Engineer: The target is the DUF6398 domain-containing protein from Phycisphaerae bacterium.
Target sequence: MAAQPQIDERSCRESLERFFGDHPDTATQRRALKALRLLAACETPLRGKPEGWAAGIIYSLANQDRRACGVPGLLNSEVEALFGVSIGTIRKRAAQIERLLAV
Starting binder, a nanobody: QVQLQESGGGSVQAGGSLTLSCAASGYDSLIPIYGWFRQAPGKENEGVAAIDIVFLRTTYADSVKGRFTISRDNAKDTVYLRMNSLKPEDTAIYYCASAKGGLLNPEKYKYWGQGTQVTVSS

Predicted complex (target, then binder):
């Protein structure tokens, strides 16, 4: 039995669902929810605000083939405002997600 | 807990095309990687293509780059291998497999299909 919660999966899911409600993309949303389930199964605790993890998931999916693109159609400041976390945190979370879910 | 079923194999002439399908049933929410492998008579199992269903990143063996395309239909839990410009050396039993990781390394793959024969004649 886990002594401590890994990630607040419900809050992270809600954050993702709000984002995709305003930015519809069913295929990307399915990929984001899969990423969340994989992160929730990680043995290492994933500390920090669930909004940061949600933004990290979206950021990593948006930039899978370009290093400097960010989230398409949004300024970094707009992404920060949407999720309530700094772009530095978002990039750190995206890098963590990419390593944790790498082959 | 995941069952993989290949389909779409058959015989074609060199230069032809085939599309293989791999339907996944059962469930393992922790499996993000699907790959295609092939084994020709007298040869070792070789990785052909792999796809990460989260990031949609693909990897190909050098021998098939530019000719084969791996893709995923998330709505149907199906992975495809589109094979164009087929050559006699592509003749093999093709296997679908899935894993937590491992690119084109068959030793890393956990679940395997039963295989489908592809035969390319001159």
């Amino acid at each position: 039995m886990a002594a401590q919660p890994q990630i607040d999966e419900r809050s992270c899911r809600e954050s993702l669902e709000r984002f995709f409600g305003d930015h519809p993309d069913t295929a990307t949303q399915r990929r984001a929810l899969k990423a969340l389930r994989l992160l929730a199964a990680c043995e290492t605790p994933l500390r920090g605000k669930p909004e940061g993890w949600a933004a990290g998931i979206i950021y990593s999916l948006a930039n899978q083939d370009r290093r400097a693109c960010g989230v398409p159609g949004l300024l970094n400041s707009e992404v920060e405002a949407l999720f309530g976390v700094s772009i530095g945190t978002i990039r750190k979370r995206a890098a963590q997600i990419e390593r944790l879910l790498a082959v | 807990q995941v069952q993989l079923q290949e389909s779409g194999g058959g015989s074609v002439q060199a230069g032809g095309s085939l599309t293989l399908s791999c339907a996944a049933s059962g469930y393992d929410s922790l499996i993000p990687i699907y790959g295609w492998f092939r084994q020709a008579p007298g040869k070792e199992n070789e990785g052909v293509a792999a796809i990460d269903i989260v990031f949609l990143r693909t990897t190909y063996a050098d021998s098939v780059k530019g000719r084969f395309t791996i893709s995923r239909d998330n709505a149907k839990d199906t992975v495809y291998l589109r094979m164009n410009s087929l050559k006699p050396e592509d003749t093999a039993i093709y296997y679908c497999a899935s894993a937590k990781g491992g690119l084109l390394n068959p030793e890393k793959y956990k679940y395997w299909g039963q295989g489908t024969q592809v035969t390319v004649s001159s």

Analyst: Every structure and every outcome we discuss is computed by a model; none of it has been measured in a lab.

Engineer: The first candidate is V54L, in CDR2 of the starting design. It keeps the side chain greasy but makes it a little larger. How does it do?

Analyst: It scores far below the parent, which stays the starting design. In the parent, V54 packs against the target's K34 and A35, and its backbone hydrogen-bonds to the target's R31. For L54 the model finds no placement it trusts, so there are no new contacts to compare. A plausible reason is size: the small valine may fit beside A35 where a longer side chain does not.

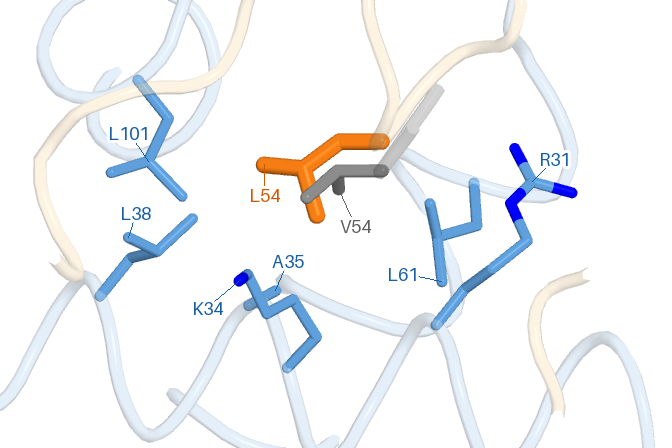
Close-up of V54L with the target's R31, K34, A35, L38, L61 and L101; the old side chain is gray, the new one orange and the target's residues blue. The close-ups each come from a single predicted structure, whose polar contacts are dashed; the text counts only contacts that most of the models share.

Engineer: Next, again on the starting design, L103D puts a negative charge in CDR3 in place of a greasy side chain.

Analyst: The model expects this to hurt, and plainly so; the parent is unchanged. L103 rests against the target's V103, one hydrophobic side chain on another. With D103 the predicted pose is no longer reliable. The likely problem is that a charged aspartate has little to gain from a valine.

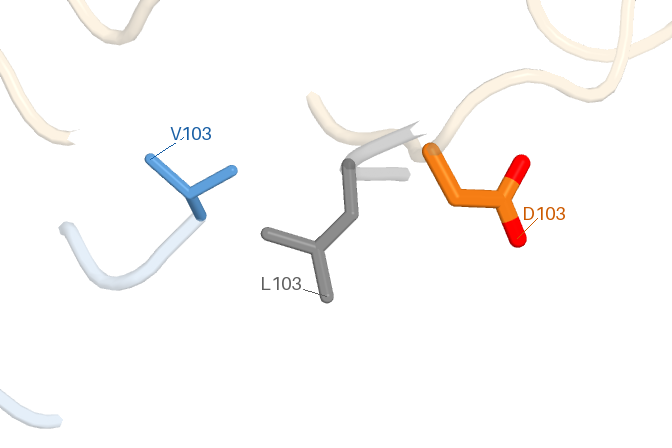
Close-up of L103D and the target's V103.

Engineer: Now I53P, in CDR2, on the same parent. Proline is the residue that most restricts the backbone.

Analyst: It is much less likely to bind, by the model, so the starting design remains the parent. I53 makes only slight contact with the target's R31 and K34, so lost side-chain packing hardly accounts for so large a drop. The variant has no dependable pose. I infer that proline's rigidity disturbs the loop, whose neighbor V54 makes a backbone hydrogen bond to the target.

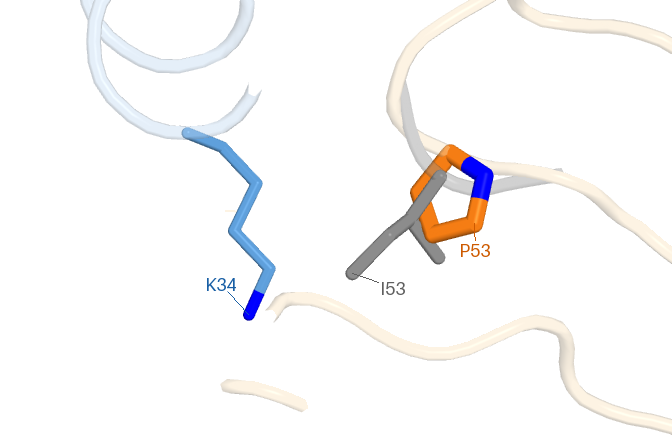
Close-up of I53P near the target's K34, with the variant laid onto the earlier design's pose.

Engineer: This candidate carries two mutations: L56I in CDR2, which only reshapes a greasy side chain, and K100E in CDR3, which swaps a positive charge for a negative one. How does the pair fare?

Analyst: Predicted affinity decreases sharply, and neither mutation is kept. In the parent, L56 packs on the target's R31, while K100 lies at the edge of the interface, just touching V103. Neither new residue has a trustworthy placement. Because the two arrive together, the loss can't be assigned to one of them, and the contacts don't settle the matter.

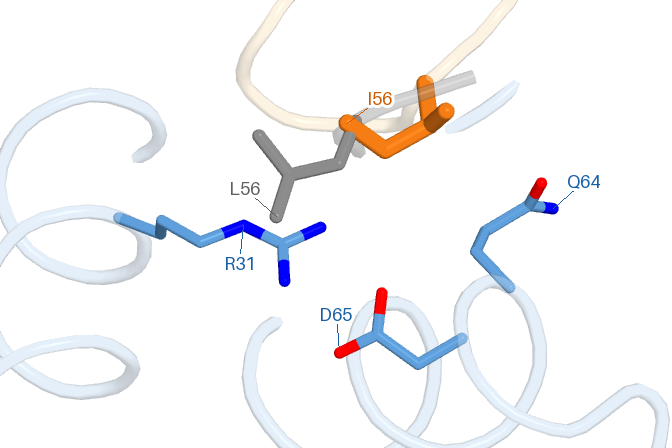
Close-up of L56I, with the target's R31, Q64 and D65.

Engineer: Position 56 again, alone this time and still on the starting design: L56Y, a larger aromatic side chain with a hydroxyl group.

Analyst: The modelled interaction gets much weaker, and the parent stands. The leucine's contact is with the target's R31, and tyrosine could in principle lie against an arginine too. Here, though, the model can't place the variant with confidence. The extra bulk may be more than this spot accommodates.

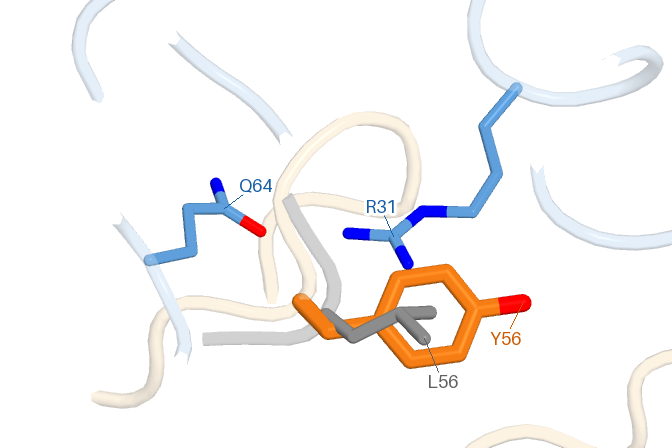
Close-up of L56Y, with the target's R31 and Q64.

Engineer: Moving to CDR1 of the starting design, S29D replaces a small polar residue with a negatively charged one.

Analyst: This one scores above the parent by a clear margin, and it becomes the new parent. The backbone of residue 29 hydrogen-bonds to the target's K34 both before and after. What D29 adds is a salt bridge to the target's R37. Opposite charges attract, which probably explains the gain. In the framework, N74 also picks up packing on the target's A27.

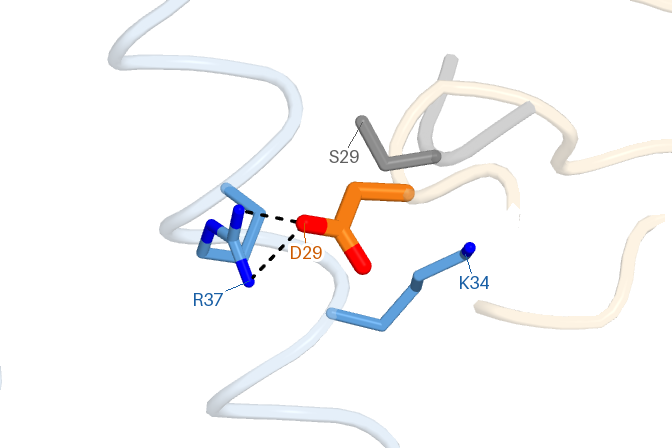
Close-up of S29D, with the target's K34 and R37.

Engineer: With S29D in place, the next candidate is P32Y, also in CDR1. It trades a compact proline for a large aromatic residue.

Analyst: Predicted affinity increases again, plainly, and P32Y is carried forward. P32 touches only the target's L38. Y32 keeps that contact, also packs on L101 and V103, and its side chain hydrogen-bonds to the backbone of L101. The likely benefit is a broad ring covering more of a greasy surface. There are small shifts elsewhere: N74 moves from A27 to R31, and the binder's L30 lets go of A41.

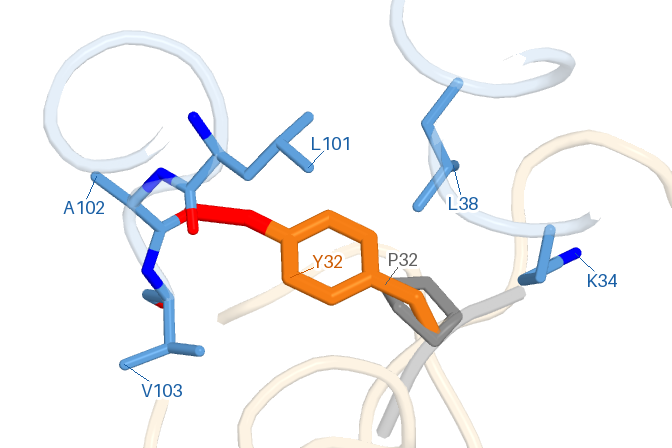
Close-up of P32Y, with the target's K34, L38, L101, A102 and V103.

Engineer: On the parent with D29 and Y32, D52N in CDR2 removes a negative charge while keeping nearly the same size.

Analyst: It is more likely to bind than the parent, by the model, and N52 is kept. D52 packs on the target's V103; N52 instead hydrogen-bonds through its side chain to the backbone of L101. A neutral polar group probably sits more easily than a charge among these hydrophobic residues. The rest is mixed. D29 now packs on R37 and F55 on A102, but Y32 loses V103, I53 loses K34 and V54 loses A35.

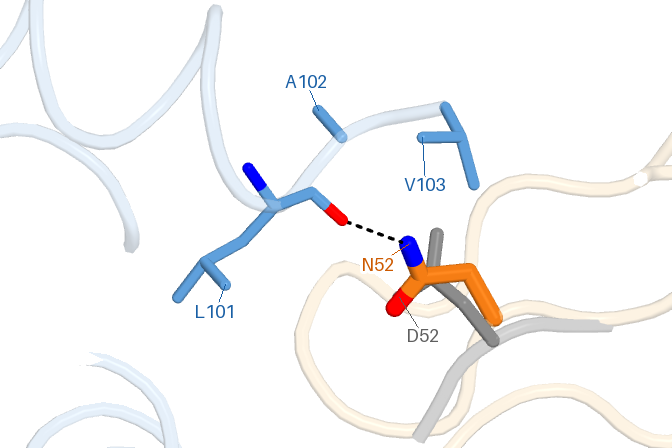
Close-up of D52N, with the target's L101, A102 and V103.

Engineer: Another pair, on the parent that now includes N52: I33F in CDR1, which enlarges a greasy residue, and F55L in CDR2, which shrinks one.

Analyst: Together they score clearly above the parent, and both are carried forward. F33 packs on the target's A102 as well as V103, where I33 reaches V103 alone. L55 gives up F55's contacts with S60, L61, Q64 and E98, keeping L101 and A102. Around them, L30 gains R37 and L38, V54 regains A35, and L103 loses V103. The wider reach of F33 may help, but nothing here separates its effect from that of L55.

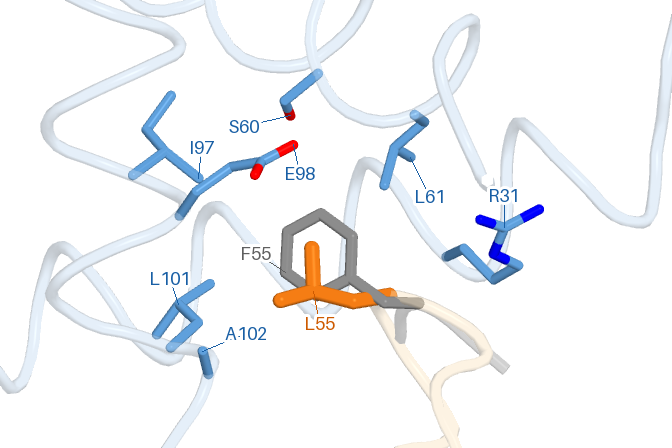
Close-up of F55L, with the target's R31, S60, L61, I97, E98, L101 and A102.

Engineer: L56I now comes up by itself, on the parent that carries D29, Y32, F33, N52 and L55.

Analyst: It is predicted to bind about as well as the parent, which stays as it is. I56 packs on the target's R31 just as L56 does, and the two side chains are equal in size and greasiness. So L56I looks harmless in this setting. That hints at K100E as the trouble in the earlier pair, but the parent was different then, so it remains a hint.

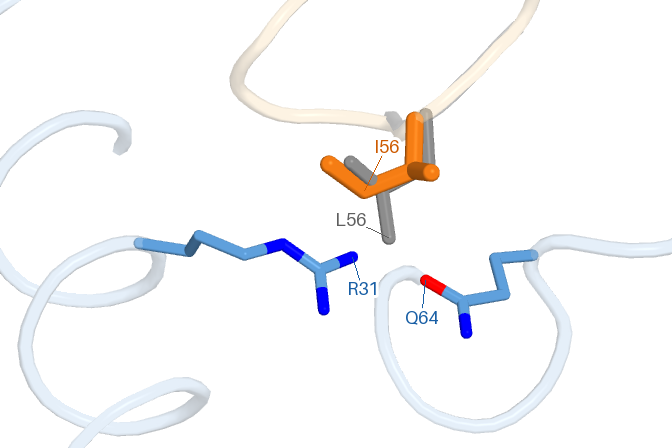
Close-up of L56I, with the target's R31 and Q64.

Engineer: V54E, on the same parent, brings a longer, negatively charged side chain close to the target's positive residues. Does the charge pay off?

Analyst: No, the model expects it to hurt badly, and V54 stays. V54 packs on the target's K34 and A35, with its backbone hydrogen-bonded to R31. E54 yields no pose worth trusting, despite the basic residues nearby. Like leucine at this position, glutamate is larger than valine, so limited room is an explanation that covers both.

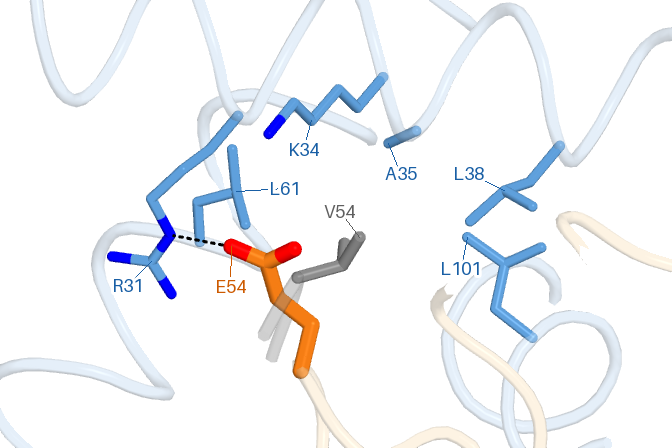
Close-up of V54E, with the target's R31, K34, A35, L38, L61 and L101.

Engineer: The next candidate changes two neighbors in CDR1 of that parent: L30M, greasy for greasy, and I31R, which introduces a positive charge.

Analyst: The pair falls far below the parent, and neither is kept. Yet the contacts change little. M30 still packs on the target's L38 and A41, losing only R37, and R31 of the binder keeps its backbone hydrogen bond to the target's K34. That doesn't explain so large a drop. One possibility is repulsion between the new arginine and the basic K34, but the pair can't be untangled.

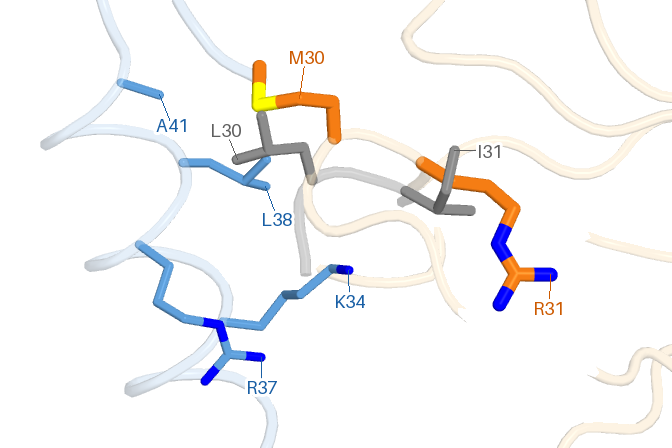
Close-up of L30M and I31R, with the target's K34, R37, L38 and A41.

Engineer: Back in CDR2, L55D replaces a greasy residue of the parent with a charged one.

Analyst: The modelled interaction gets far weaker, so L55 remains. The leucine packs on the target's L101 and A102, both hydrophobic. With D55 the predicted placement can't be relied on. An aspartate probably pays a price for being buried against such neighbors and gets little back.

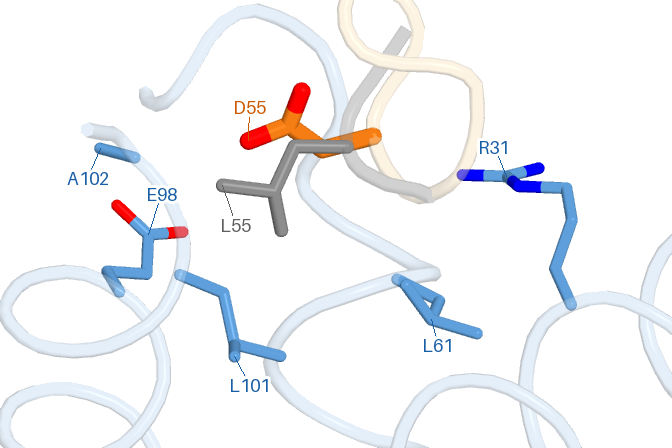
Close-up of L55D near the target's R31, L61, E98, L101 and A102, with the variant laid onto the earlier design's pose.

Engineer: G102I, in CDR3 of the same parent, gives a bulky side chain to a residue that has none.

Analyst: It is much less likely to bind, by the model, and the glycine stays. G102 pairs backbone to backbone with the target's V103 through a hydrogen bond. I102 packs on V103 instead, and that bond is gone; L30 also loses R37. The added bulk probably keeps the two backbones from pairing, and the new greasy contact doesn't make up for it.

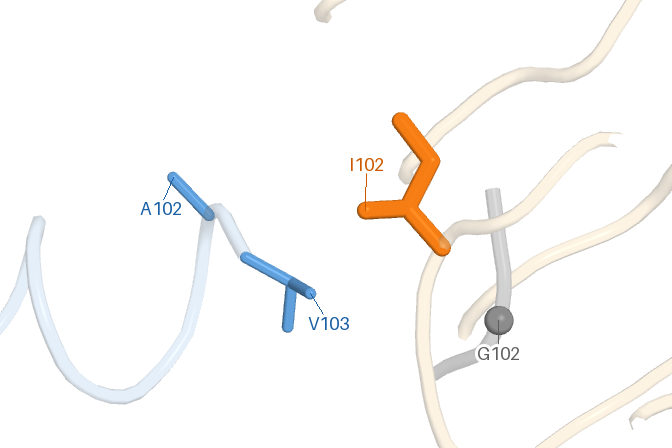
Close-up of G102I, with the target's A102 and V103.

Engineer: Position 52 returns with N52Y, a much larger aromatic residue in CDR2 of the parent.

Analyst: Predicted affinity drops steeply, and N52 is retained. The asparagine's side chain hydrogen-bonds to the backbone of the target's L101. For Y52 the model gives no pose firm enough to read contacts from. Size is the likeliest objection, since tyrosine is far bulkier than either residue that position 52 has held in a parent.

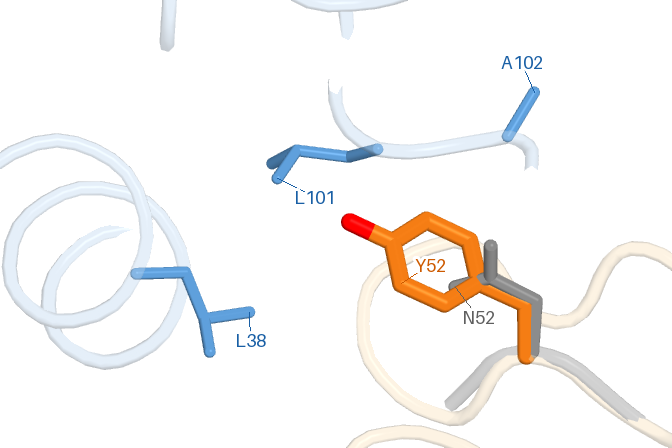
Close-up of N52Y near the target's L38, L101 and A102, with the variant laid onto the earlier design's pose.

Engineer: Two mutations again, on the same parent: L55I in CDR2, a change of shape, and L103W in CDR3, a change to a large aromatic.

Analyst: The pair scores plainly below the parent, and neither is adopted. I55 keeps A102 but loses L101. W103 packs on the target's A102 and hydrogen-bonds to its backbone, where L103 has only marginal contact with A102 and V103. Meanwhile, L30 loses R37 and A41. The gains at 103 may simply not cover the losses elsewhere, though the two mutations aren't tested apart.

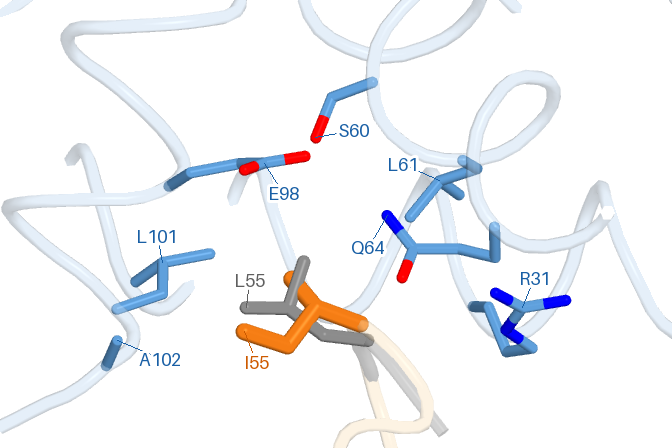
Close-up of L55I, with the target's R31, S60, L61, Q64, E98, L101 and A102.

Engineer: L55Q, alone on that parent, offers a neutral polar side chain at position 55.

Analyst: It is expected to hurt, clearly though not drastically, so the leucine holds its place. Q55 hydrogen-bonds to the target's E98 and still packs on L101, but it loses A102. R57 even gains a hydrogen bond to the backbone of Q64. More hydrogen bonds, then, but a lower score: a polar side chain probably suits this greasy patch less well than leucine.

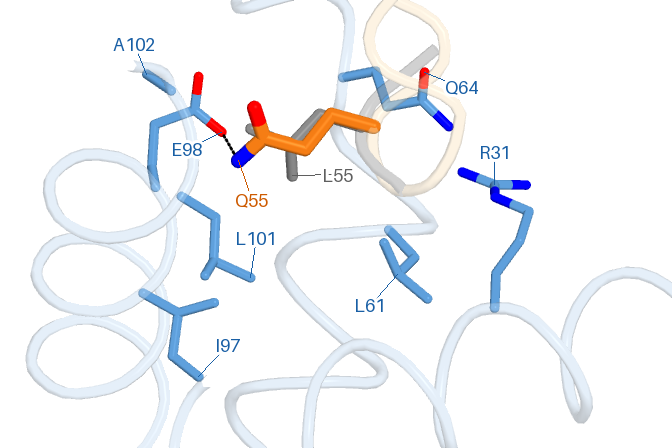
Close-up of L55Q, with the target's R31, L61, Q64, I97, E98, L101 and A102.

Engineer: And I53V, in CDR2 of the parent, which trims a greasy side chain slightly?

Analyst: The model sees essentially no difference, and the parent is kept. Both I53 and V53 only graze the target's R31, so there is little for the trim to alter. L30 loses its packing on R37, with no visible effect on the outcome.

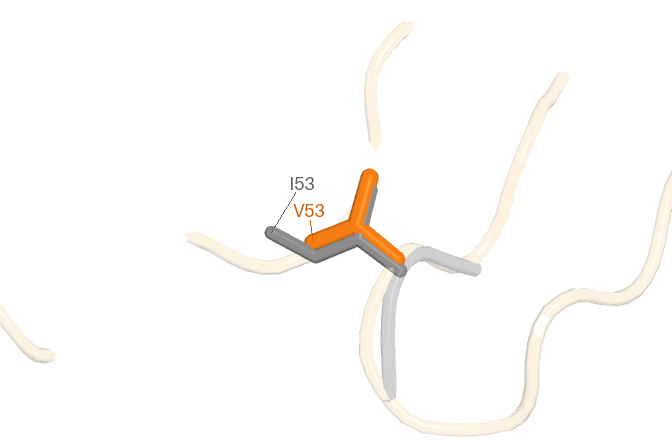
Close-up of I53V, where no target residue is close enough to be drawn.

Engineer: Which design comes out on top, then?

Analyst: The parent that has stood since I33F and F55L were added. It differs from the starting design by S29D, P32Y, I33F, D52N and F55L, and its predicted affinity is far higher than the start's.
Final binder: QVQLQESGGGSVQAGGSLTLSCAASGYDDLIYFYGWFRQAPGKENEGVAAINIVLLRTTYADSVKGRFTISRDNAKDTVYLRMNSLKPEDTAIYYCASAKGGLLNPEKYKYWGQGTQVTVSS

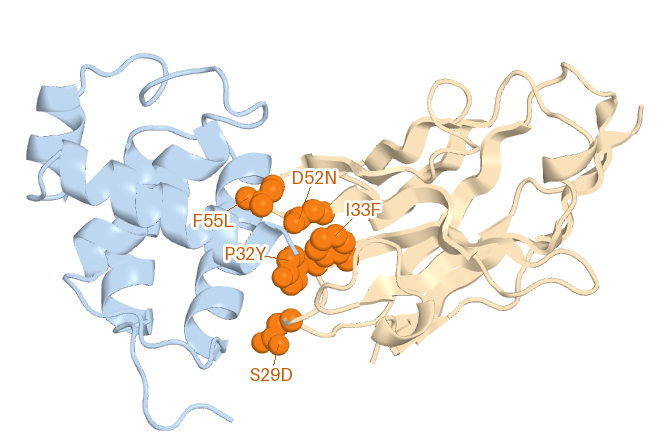
The whole final complex, with the target in pale blue, the binder in pale orange and the side chains that differ from the start as orange spheres.

Engineer: What does this target want from a binder?

Analyst: The predictions favor matching two kinds of surface. One is basic: the target's R31, K34 and R37. There, a negative charge at position 29 is favored, reaching R37, while the backbones of residues 29, 31 and 54 hold K34 and R31. Charge alone isn't enough, since V54E fares badly.

The other surface is greasy: L38, L101, A102 and V103. The predictions favor a tyrosine at 32 and a leucine at 55, where aspartate and glutamine both score lower. Phenylalanine at 33 looks good too, but it is only tested together with F55L. At 52, a small neutral asparagine that can hydrogen-bond to the backbone of L101 does better than aspartate or tyrosine.

Several positions seem to have little room to spare. Valine at 54 and glycine at 102 are best left alone, and 56 accepts leucine or isoleucine but not tyrosine. Position 53 tolerates valine but not proline. At 103, aspartate is disfavored, while tryptophan is unresolved because it is tried only alongside L55I. The same doubt covers K100E, L30M and I31R, each seen only in a losing pair.